Biochemist: The target is a single-stranded DNA-binding protein from Clostridium: MNKVYLIGRVTRDLELQHYGTSKRSYIQFTLAVNEYNSATKQDSTNFINVVAFDRKAEILSQYITKGHKLSIQGKIRTGSYFDKNNEKKYTVDIILDDFNFIDNKPNVI

The starting minibinder is: DSEEFDEAMDRLHELIEEEDEANMDEIVELFRRAKRLANKLLATSPDGEEYMRQFRFMMQLARMYLGGKSDEFGRQLNEIENQ

Co-folded model of the target and the binder:
């Protein structure tokens, strides 16, 4: 089972992108997930990269702007690459399956 | 050139989504071809930056689905990206 549930805020305005012969839609964004640790009385923020495709990407790009709160569900993907110095770097991304708006939607038709 | 690039993006996504290590050699060859096409389009087309952006996204997608499964594959992708 590979399922992730997150609630957070979009960190910047979203821009719809396209690729391929049929111009499939995609969008990449970062979700700011805040946590409060009651034992240390400290806030922390995790910045999680998310990729969405097709209709989900189209809807997100139309309704979500910087600071909007949403819940997402998806699959976690871990990757790696080698940089200029031949050092291995690790990445974590979420492939979006579904989302819900948490606060008020913008008035956009 | 642009049609060949778009077809490469379609094929790359298809192969990457299969998550099969047996596809890695074909994926690498497609990325080599796509990089040459993207560089040419960057030099000759007003939309050249868009093709390079799509190339980088597909490279990221390959790393997300197949990265970490083979250090050789990862190094090959890095070499192609830096050409």
């Amino acid at each position: 089972m590979n399922k992730v549930y997150l609630i957070g805020r979009v960190t910047r305005d979203l821009e719809l992108q396209h690729y391929g012969t049929s111009k499939r839609s995609y969008i990449q964004f970062t979700l700011a997930v805040n946590e409060y640790n009651s034992a240390t009385k400290q806030d922390s923020t995790n910045f999680i990269n998310v990729v969405a495709f097709d209709r989900k990407a189209e809807i997100l790009s139309q309704y979500i702007t910087k600071g909007h709160k949403l819940s997402i569900q998806g699959k976690i993907r871990t990757g790696s690459y080698f940089d200029k110095n031949n050092e291995k770097k690790y990445t974590v991304d979420i492939i979006l399956d579904d989302f819900n708006f948490i606060d008020n939607k913008p008035n956009v038709i | 050139d642009s049609e060949e690039f778009d077809e490469a993006m379609d094929r790359l996504h298809e192969l990457i989504e299969e998550e099969d290590e047996a596809n890695m050699d074909e994926i690498v060859e497609l990325f080599r071809r796509a990089k040459r096409l993207a560089n040419k389009l960057l030099a000759t087309s007003p939309d050249g930056e868009e093709y390079m952006r799509q190339f980088r996204f597909m490279m990221q997608l390959a790393r997300m689905y197949l990265g970490g499964k083979s250090d050789e594959f990862g190094r090959q992708l890095n070499e192609i990206e830096n050409q």

Where do they meet?

Structural biologist: Mostly on the target's strands. Binder helix 3 crosses a patch formed by target Tyr19, Tyr26, Gln28, Val51, Phe53 and Ile95. Helix 1 meets the target's Gly20–Ser22 loop, and helix 4 lies by its Phe82. All structures and binding effects here are computed estimates that only experiments could confirm.

Biochemist: Take the binder mutant E7H/H13L/R53H/R63M. What do the old residues touch?

Structural biologist: On the target, His13 hydrogen-bonds to Tyr19 and Arg24 and contacts Phe53, Arg63 rests on Tyr81, Glu7 grazes Thr21, and Arg53 grazes Gln17 and Tyr26. The mutant ranks worse. Leu13 keeps only the Tyr19 contact, while the new histidines engage their neighbors more closely. No single mutation can be blamed.

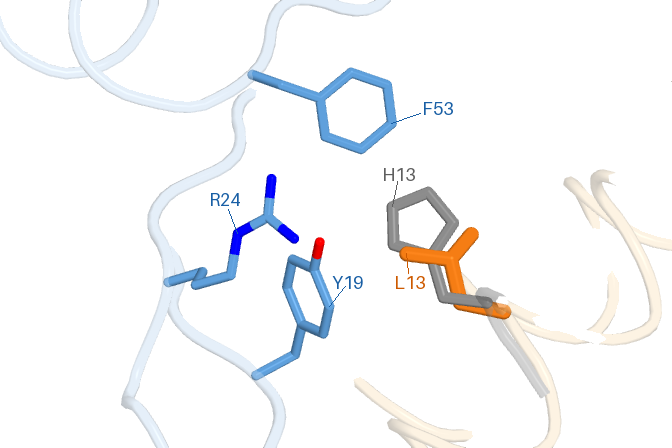
H13L beside target Tyr19, Arg24 and Phe53, with the old side chain gray, the new one orange and target residues blue. Throughout, dashed lines are the polar contacts of just the one model drawn; a bond that most other predictions lack is treated as absent in the text.

Biochemist: What about H13P/G68M?

Structural biologist: That replaces His13 again, along with Gly68, which just brushes target Ser80. It ranks better and becomes the parent, the design carrying subsequent mutations. Met68 reaches target Gly79 and Tyr90, plausibly filling empty space, though Pro13 may contribute. Proline retains only the Tyr19 contact, so the histidine's hydrogen bonds appear dispensable.

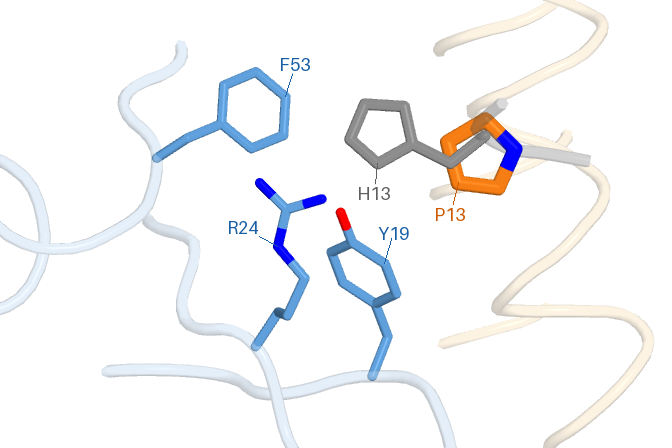
H13P with target Tyr19, Arg24 and Phe53.

Biochemist: And M58Y?

Structural biologist: Met58 lies against target Tyr19. This mutation alone ranks far worse, leaving no reliable binding pose. A rigid ring probably cannot fit where flexible methionine does.

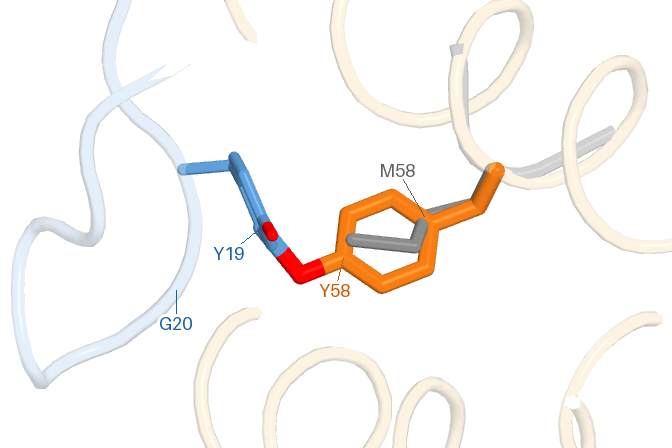
M58Y with target Tyr19 and Gly20.

Biochemist: How does F57Y/Q60P/D71E/R75M fare?

Structural biologist: Phe57 nestles among target Tyr19, Tyr26, Gln28, Val51 and Phe53, and Gln60 hydrogen-bonds to Gln28. Asp71 and Arg75 flank target Phe82, with Asp71 also pairing with Lys88. The result ranks far worse, with no trustworthy placement. Proline could distort helix 3, but the other mutations are suspects too.

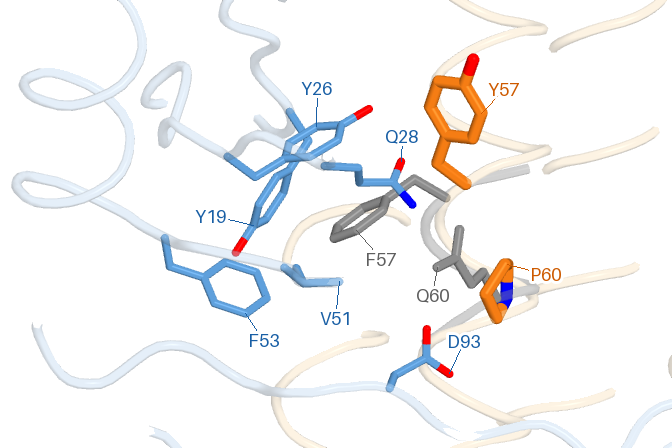
F57Y and Q60P overlaid on the parent's pose, near target Tyr19, Tyr26, Gln28 and Phe53.

Biochemist: Suppose we take D6G/E7Q/G74L/N78K.

Structural biologist: Asp6 contacts target Gly20 and Thr21, and Glu7 skims Thr21. Gly74 hardly reaches target Phe82, while Asn78 touches it and bonds to the Asp83 backbone. This ranks better and is the new parent. Leu74 covers target Ser80, Tyr81 and Phe82, and Lys78 adds a hydrogen bond to Asn86. Burying more aromatic surface may help, as may shedding acidic residues, but the effects aren't separated.

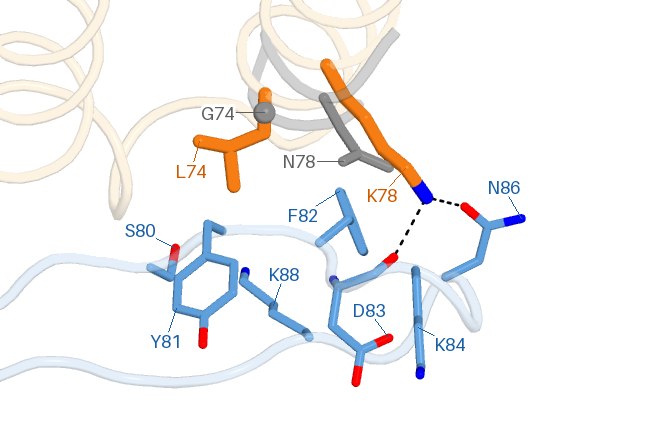
N78K and G74L with target Ser80, Tyr81, Phe82, Asp83 and Asn86.

Biochemist: Then Q7T/Q54Y/F57R/R75V?

Structural biologist: Gln7 grazes target Thr21, Gln54 touches Tyr19 and bonds to the Gly20 backbone, Phe57 fills the aromatic patch, and Arg75 contacts Phe82. It ranks far worse, and no dependable complex emerges. Putting arginine's charge into a largely nonpolar site is one likely cost.

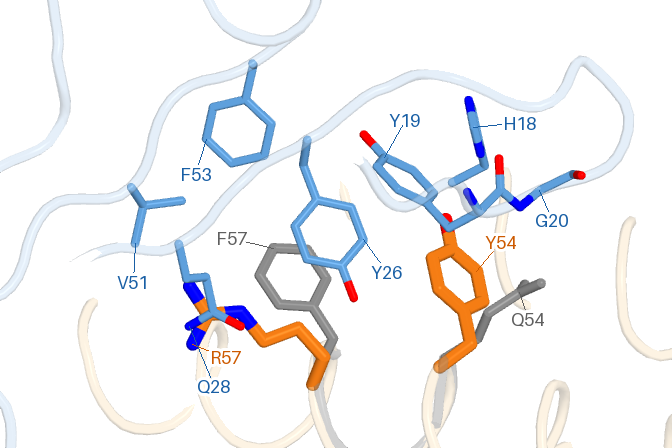
F57R and Q54Y overlaid on the parent's pose, near target Tyr19, Gly20, Tyr26 and Phe53.

Biochemist: What does P13G do?

Structural biologist: Pro13 leans on target Tyr19. Glycine ranks better, so we carry it forward. It scarcely contacts Tyr19, but other binder residues gain: Gly6 forms a backbone hydrogen bond with target Thr21, Asp10 bonds to Ser22 while losing some Thr21 packing, and Glu17 makes a salt bridge with Arg24. Removing the proline ring may let helix 1 settle more favorably against the loop.

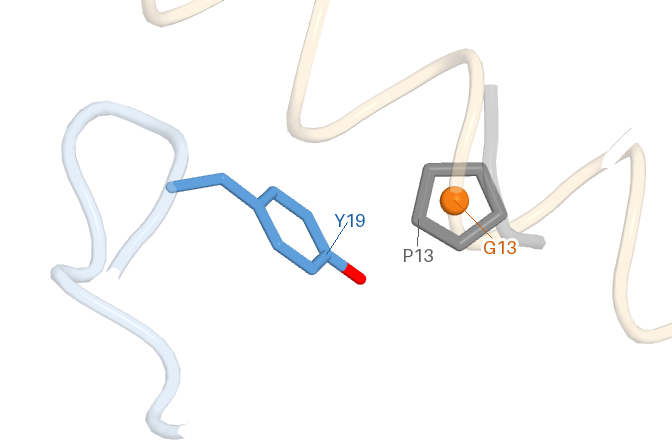
P13G with target Tyr19.

Biochemist: Consider F57Y/R63E.

Structural biologist: Phe57 spans the patch from target Tyr19 to Phe53, and Arg63 lies on Tyr81. The pair ranks far worse. Glu63 keeps Tyr81 and adds a backbone bond to Ser80, but Tyr57 loses target Val51 and Phe53, and binder Leu61 also leaves Phe53. The hydroxyl may keep the ring from seating, although the charge reversal could matter too.

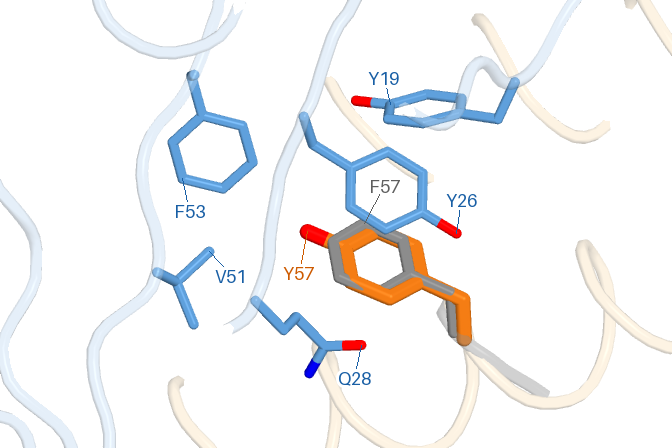
F57Y with target Tyr19, Tyr26, Gln28, Val51 and Phe53.

Biochemist: And E3K/Q7F/D10E/R53Y?

Structural biologist: Glu3 and Gln7 skim target Thr21, Asp10 touches Gly20 and hydrogen-bonds to Thr21 and Ser22, and Arg53 now bonds to Gln17. This one ranks far worse. Phe7 gains packing against Thr21, but Glu10 loses Gly20 and the Thr21 side-chain bond, and Tyr53 loses the Gln17 bond. Precise polar contacts may outweigh added bulk here.

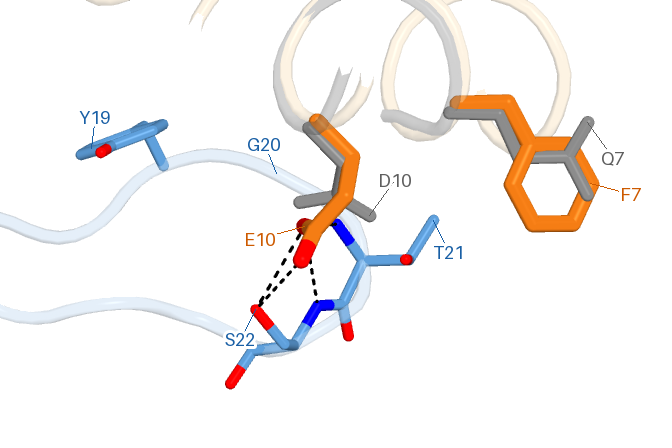
D10E and Q7F with target Gly20, Thr21 and Ser22.

Biochemist: What about R63H by itself?

Structural biologist: Arg63 rests against target Tyr81. The ranking is essentially unchanged, so arginine stays. Histidine preserves that contact and bonds to the target's Ser80 backbone, suggesting that a full positive charge isn't needed.

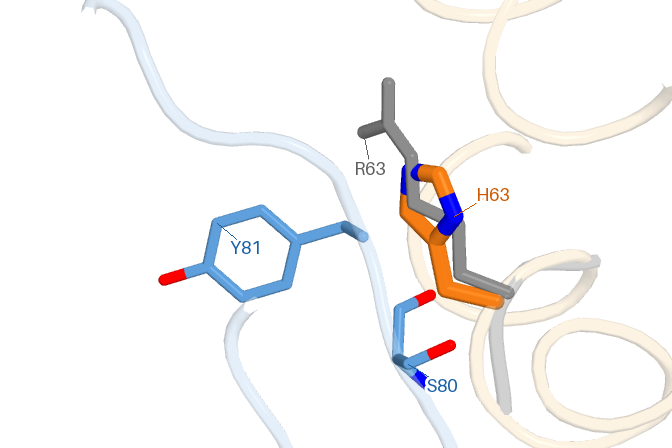
R63H with target Ser80 and Tyr81.

Biochemist: How about Q7I/D10H/E50I/M64V?

Structural biologist: Gln7 and Glu50 only brush target Thr21 and His18, respectively. Asp10 holds the loop, and Met64 reaches target Val51, Asp93 and Ile95. The mutant ranks far worse. His10 loses the loop's hydrogen bonds, and the shorter Val64 contacts Arg77 and Asp93 but misses Val51 and Ile95. Either loss could be responsible.

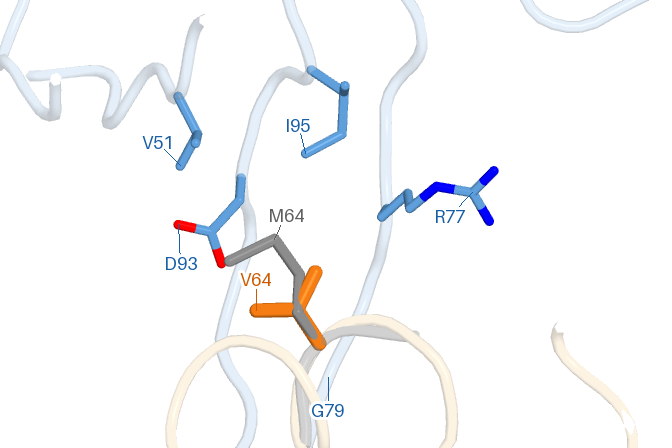
M64V with target Val51, Arg77, Asp93 and Ile95.

Biochemist: And E19R/M64D?

Structural biologist: Binder Glu19 forms a salt bridge with target Arg77, and Met64 sits by Val51, Asp93 and Ile95. Together they rank far worse, without a credible pose. Both could introduce repulsion, Arg19 facing target Arg77 and Asp64 facing target Asp93.

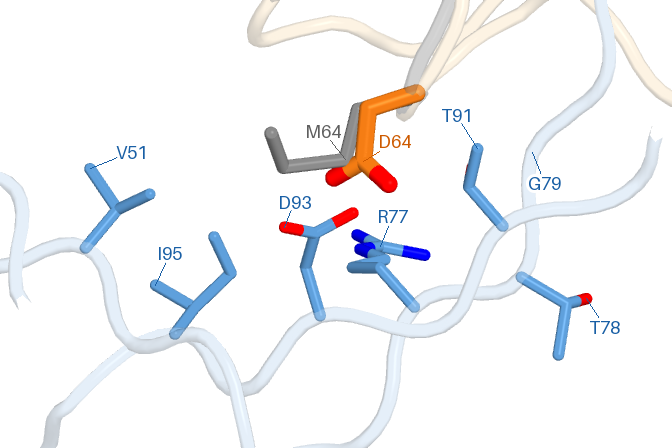
M64D overlaid on the parent's pose, near target Val51, Arg77, Asp93 and Ile95.

Biochemist: What happens with D10L/R53Y/D71N/L74F?

Structural biologist: Asp10 bonds to the target loop, Arg53 to Gln17 and Asp71 to Lys88, while Leu74 covers Ser80 through Phe82. It ranks far worse, and its placement is uncertain. Leucine's side chain cannot hydrogen-bond and asparagine cannot form a salt bridge, but the cause remains unresolved.

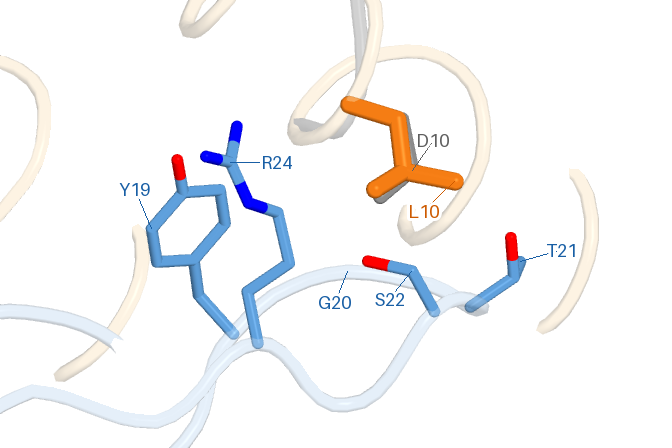
D10L overlaid on the parent's pose, near target Gly20, Thr21 and Ser22.

Biochemist: Take E17D/F57V.

Structural biologist: Binder Glu17 pairs with target Arg24, and Phe57 occupies the aromatic patch. Shortening both ranks far worse. Asp17 has no stable partner, and Val57 retains only target Tyr26. Both probably lack the reach, and new contacts elsewhere don't compensate.

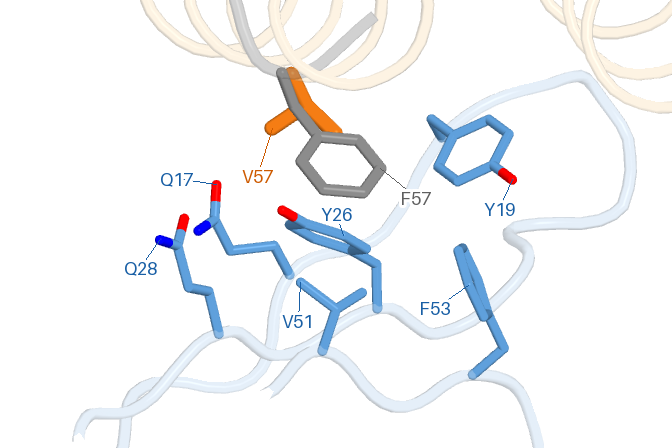
F57V with target Tyr19, Tyr26, Gln28, Val51 and Phe53.

Biochemist: And E3S/D10Q/R53N/M68N?

Structural biologist: Glu3 grazes target Thr21, Asp10 grips the loop, Arg53 bonds to Gln17, and Met68 lies over Gly79 and Tyr90. This combination ranks worse. Gln10 keeps the loop bonds, but Asn53 loses Gln17, and Asn68 trades its packing for hydrogen bonds to target Thr78 and Ser80. These may not repay the lost nonpolar burial.

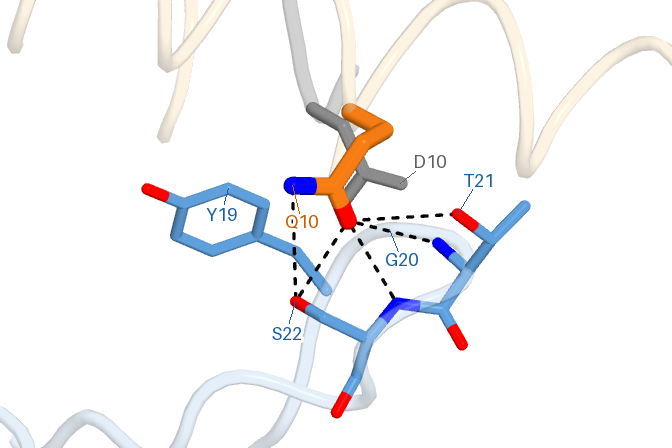
D10Q with target Gly20, Thr21 and Ser22.

Biochemist: What of D71E/L74V?

Structural biologist: Asp71 touches target Phe82 and pairs with Lys88, and Leu74 spans Ser80 through Phe82. The mutant ranks about level with the parent, which we keep. The salt bridge and Ser80 contact disappear, yet Glu71 still touches Phe82, and Val74 touches both target rings. Covering those rings may be what counts.

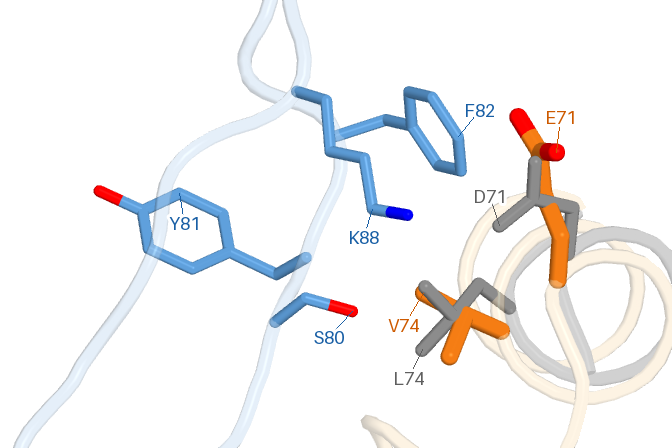
L74V and D71E with target Ser80, Tyr81, Phe82 and Lys88.

Biochemist: How does E50Y/F57Y compare?

Structural biologist: Glu50 lightly touches target His18, while Phe57 reaches across to Val51 and Phe53. It ranks far worse. Tyr50 makes only glancing contacts. Tyr57 again loses target Val51 and Phe53, and binder Leu61 again leaves Phe53, suggesting the same poor fit.

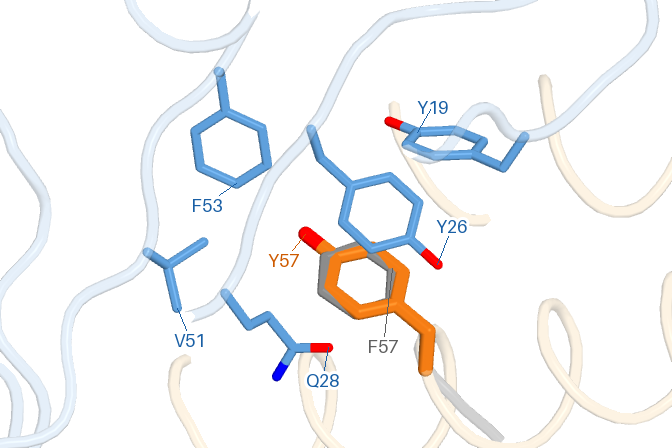
F57Y with target Tyr19, Tyr26, Gln28, Val51 and Phe53.

Biochemist: And E50Y alone?

Structural biologist: Only Glu50, at the edge by target His18, changes. It ranks much the same despite a new hydrogen bond to target Lys23, so the parent stays. That points to F57Y as the cause of the pair's large drop.

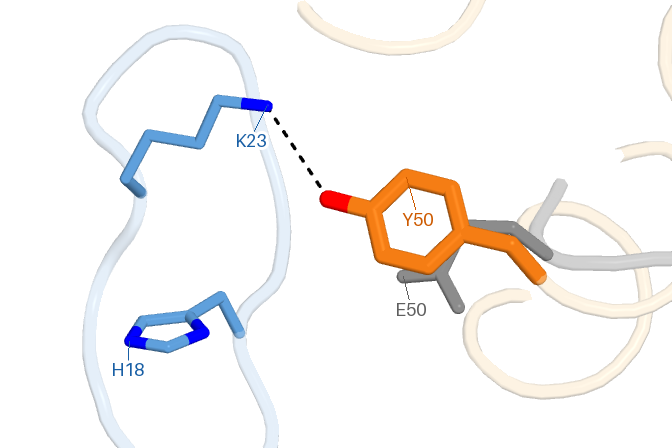
E50Y with target His18 and Lys23.

Biochemist: What about M64N/L74W?

Structural biologist: Met64 contacts target Val51, Asp93 and Ile95, and Leu74 contacts Ser80 through Phe82. The outcome ranks far worse. Asn64 keeps only Asp93, Trp74 keeps only Phe82, and binder Met68 loses target Gly79. Asparagine seems too short and polar, and tryptophan may be too bulky.

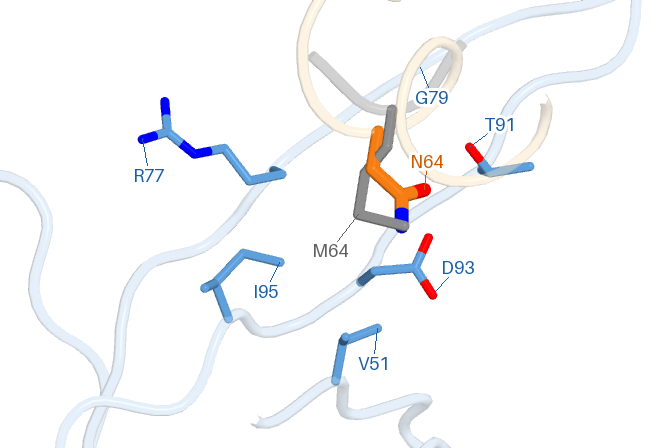
M64N with target Val51, Asp93 and Ile95.

Biochemist: Which design comes out best overall?

Structural biologist: The parent carrying D6G/E7Q/H13G/G68M/G74L/N78K relative to the start. It ranks far better than the starting design, with a confidently predicted interface: DSEEFGQAMDRLGELIEEEDEANMDEIVELFRRAKRLANKLLATSPDGEEYMRQFRFMMQLARMYLGMKSDEFLRQLKEIENQ

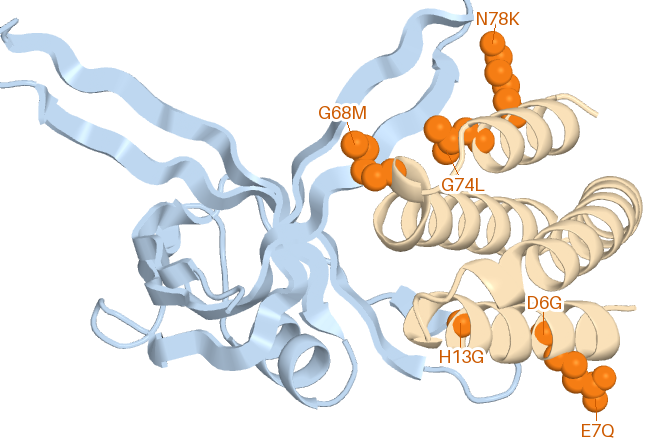
The final complex, with the target pale blue, the binder pale orange and side chains that differ from the start as orange spheres.

Biochemist: So what does this target want from a binder?

Structural biologist: The predictions favor a nonpolar center on helix 3: Phe57 in the target's aromatic patch, flexible Met58 against Tyr19, Met64 reaching Val51 and Ile95, and Met68 over Gly79 and Tyr90. On helix 4, they favor a modest aliphatic residue at 74 against target Tyr81 and Phe82, with Lys78 bonding nearby.

Around that center, they favor glycine over proline at binder position 13, Asp10 hydrogen-bonding to the target loop, Arg53 bonding to target Gln17, and Glu17 and Glu19 facing target Arg24 and Arg77. Binder positions 50, 63 and 71 tolerate some change.

The clearest things to avoid are tyrosine at 57 or 58. Small or charged residues at 57, and short or polar ones at 64, also look unfavorable, though that evidence comes from combined mutations. An extra hydrogen bond at the rim doesn't necessarily improve predicted binding.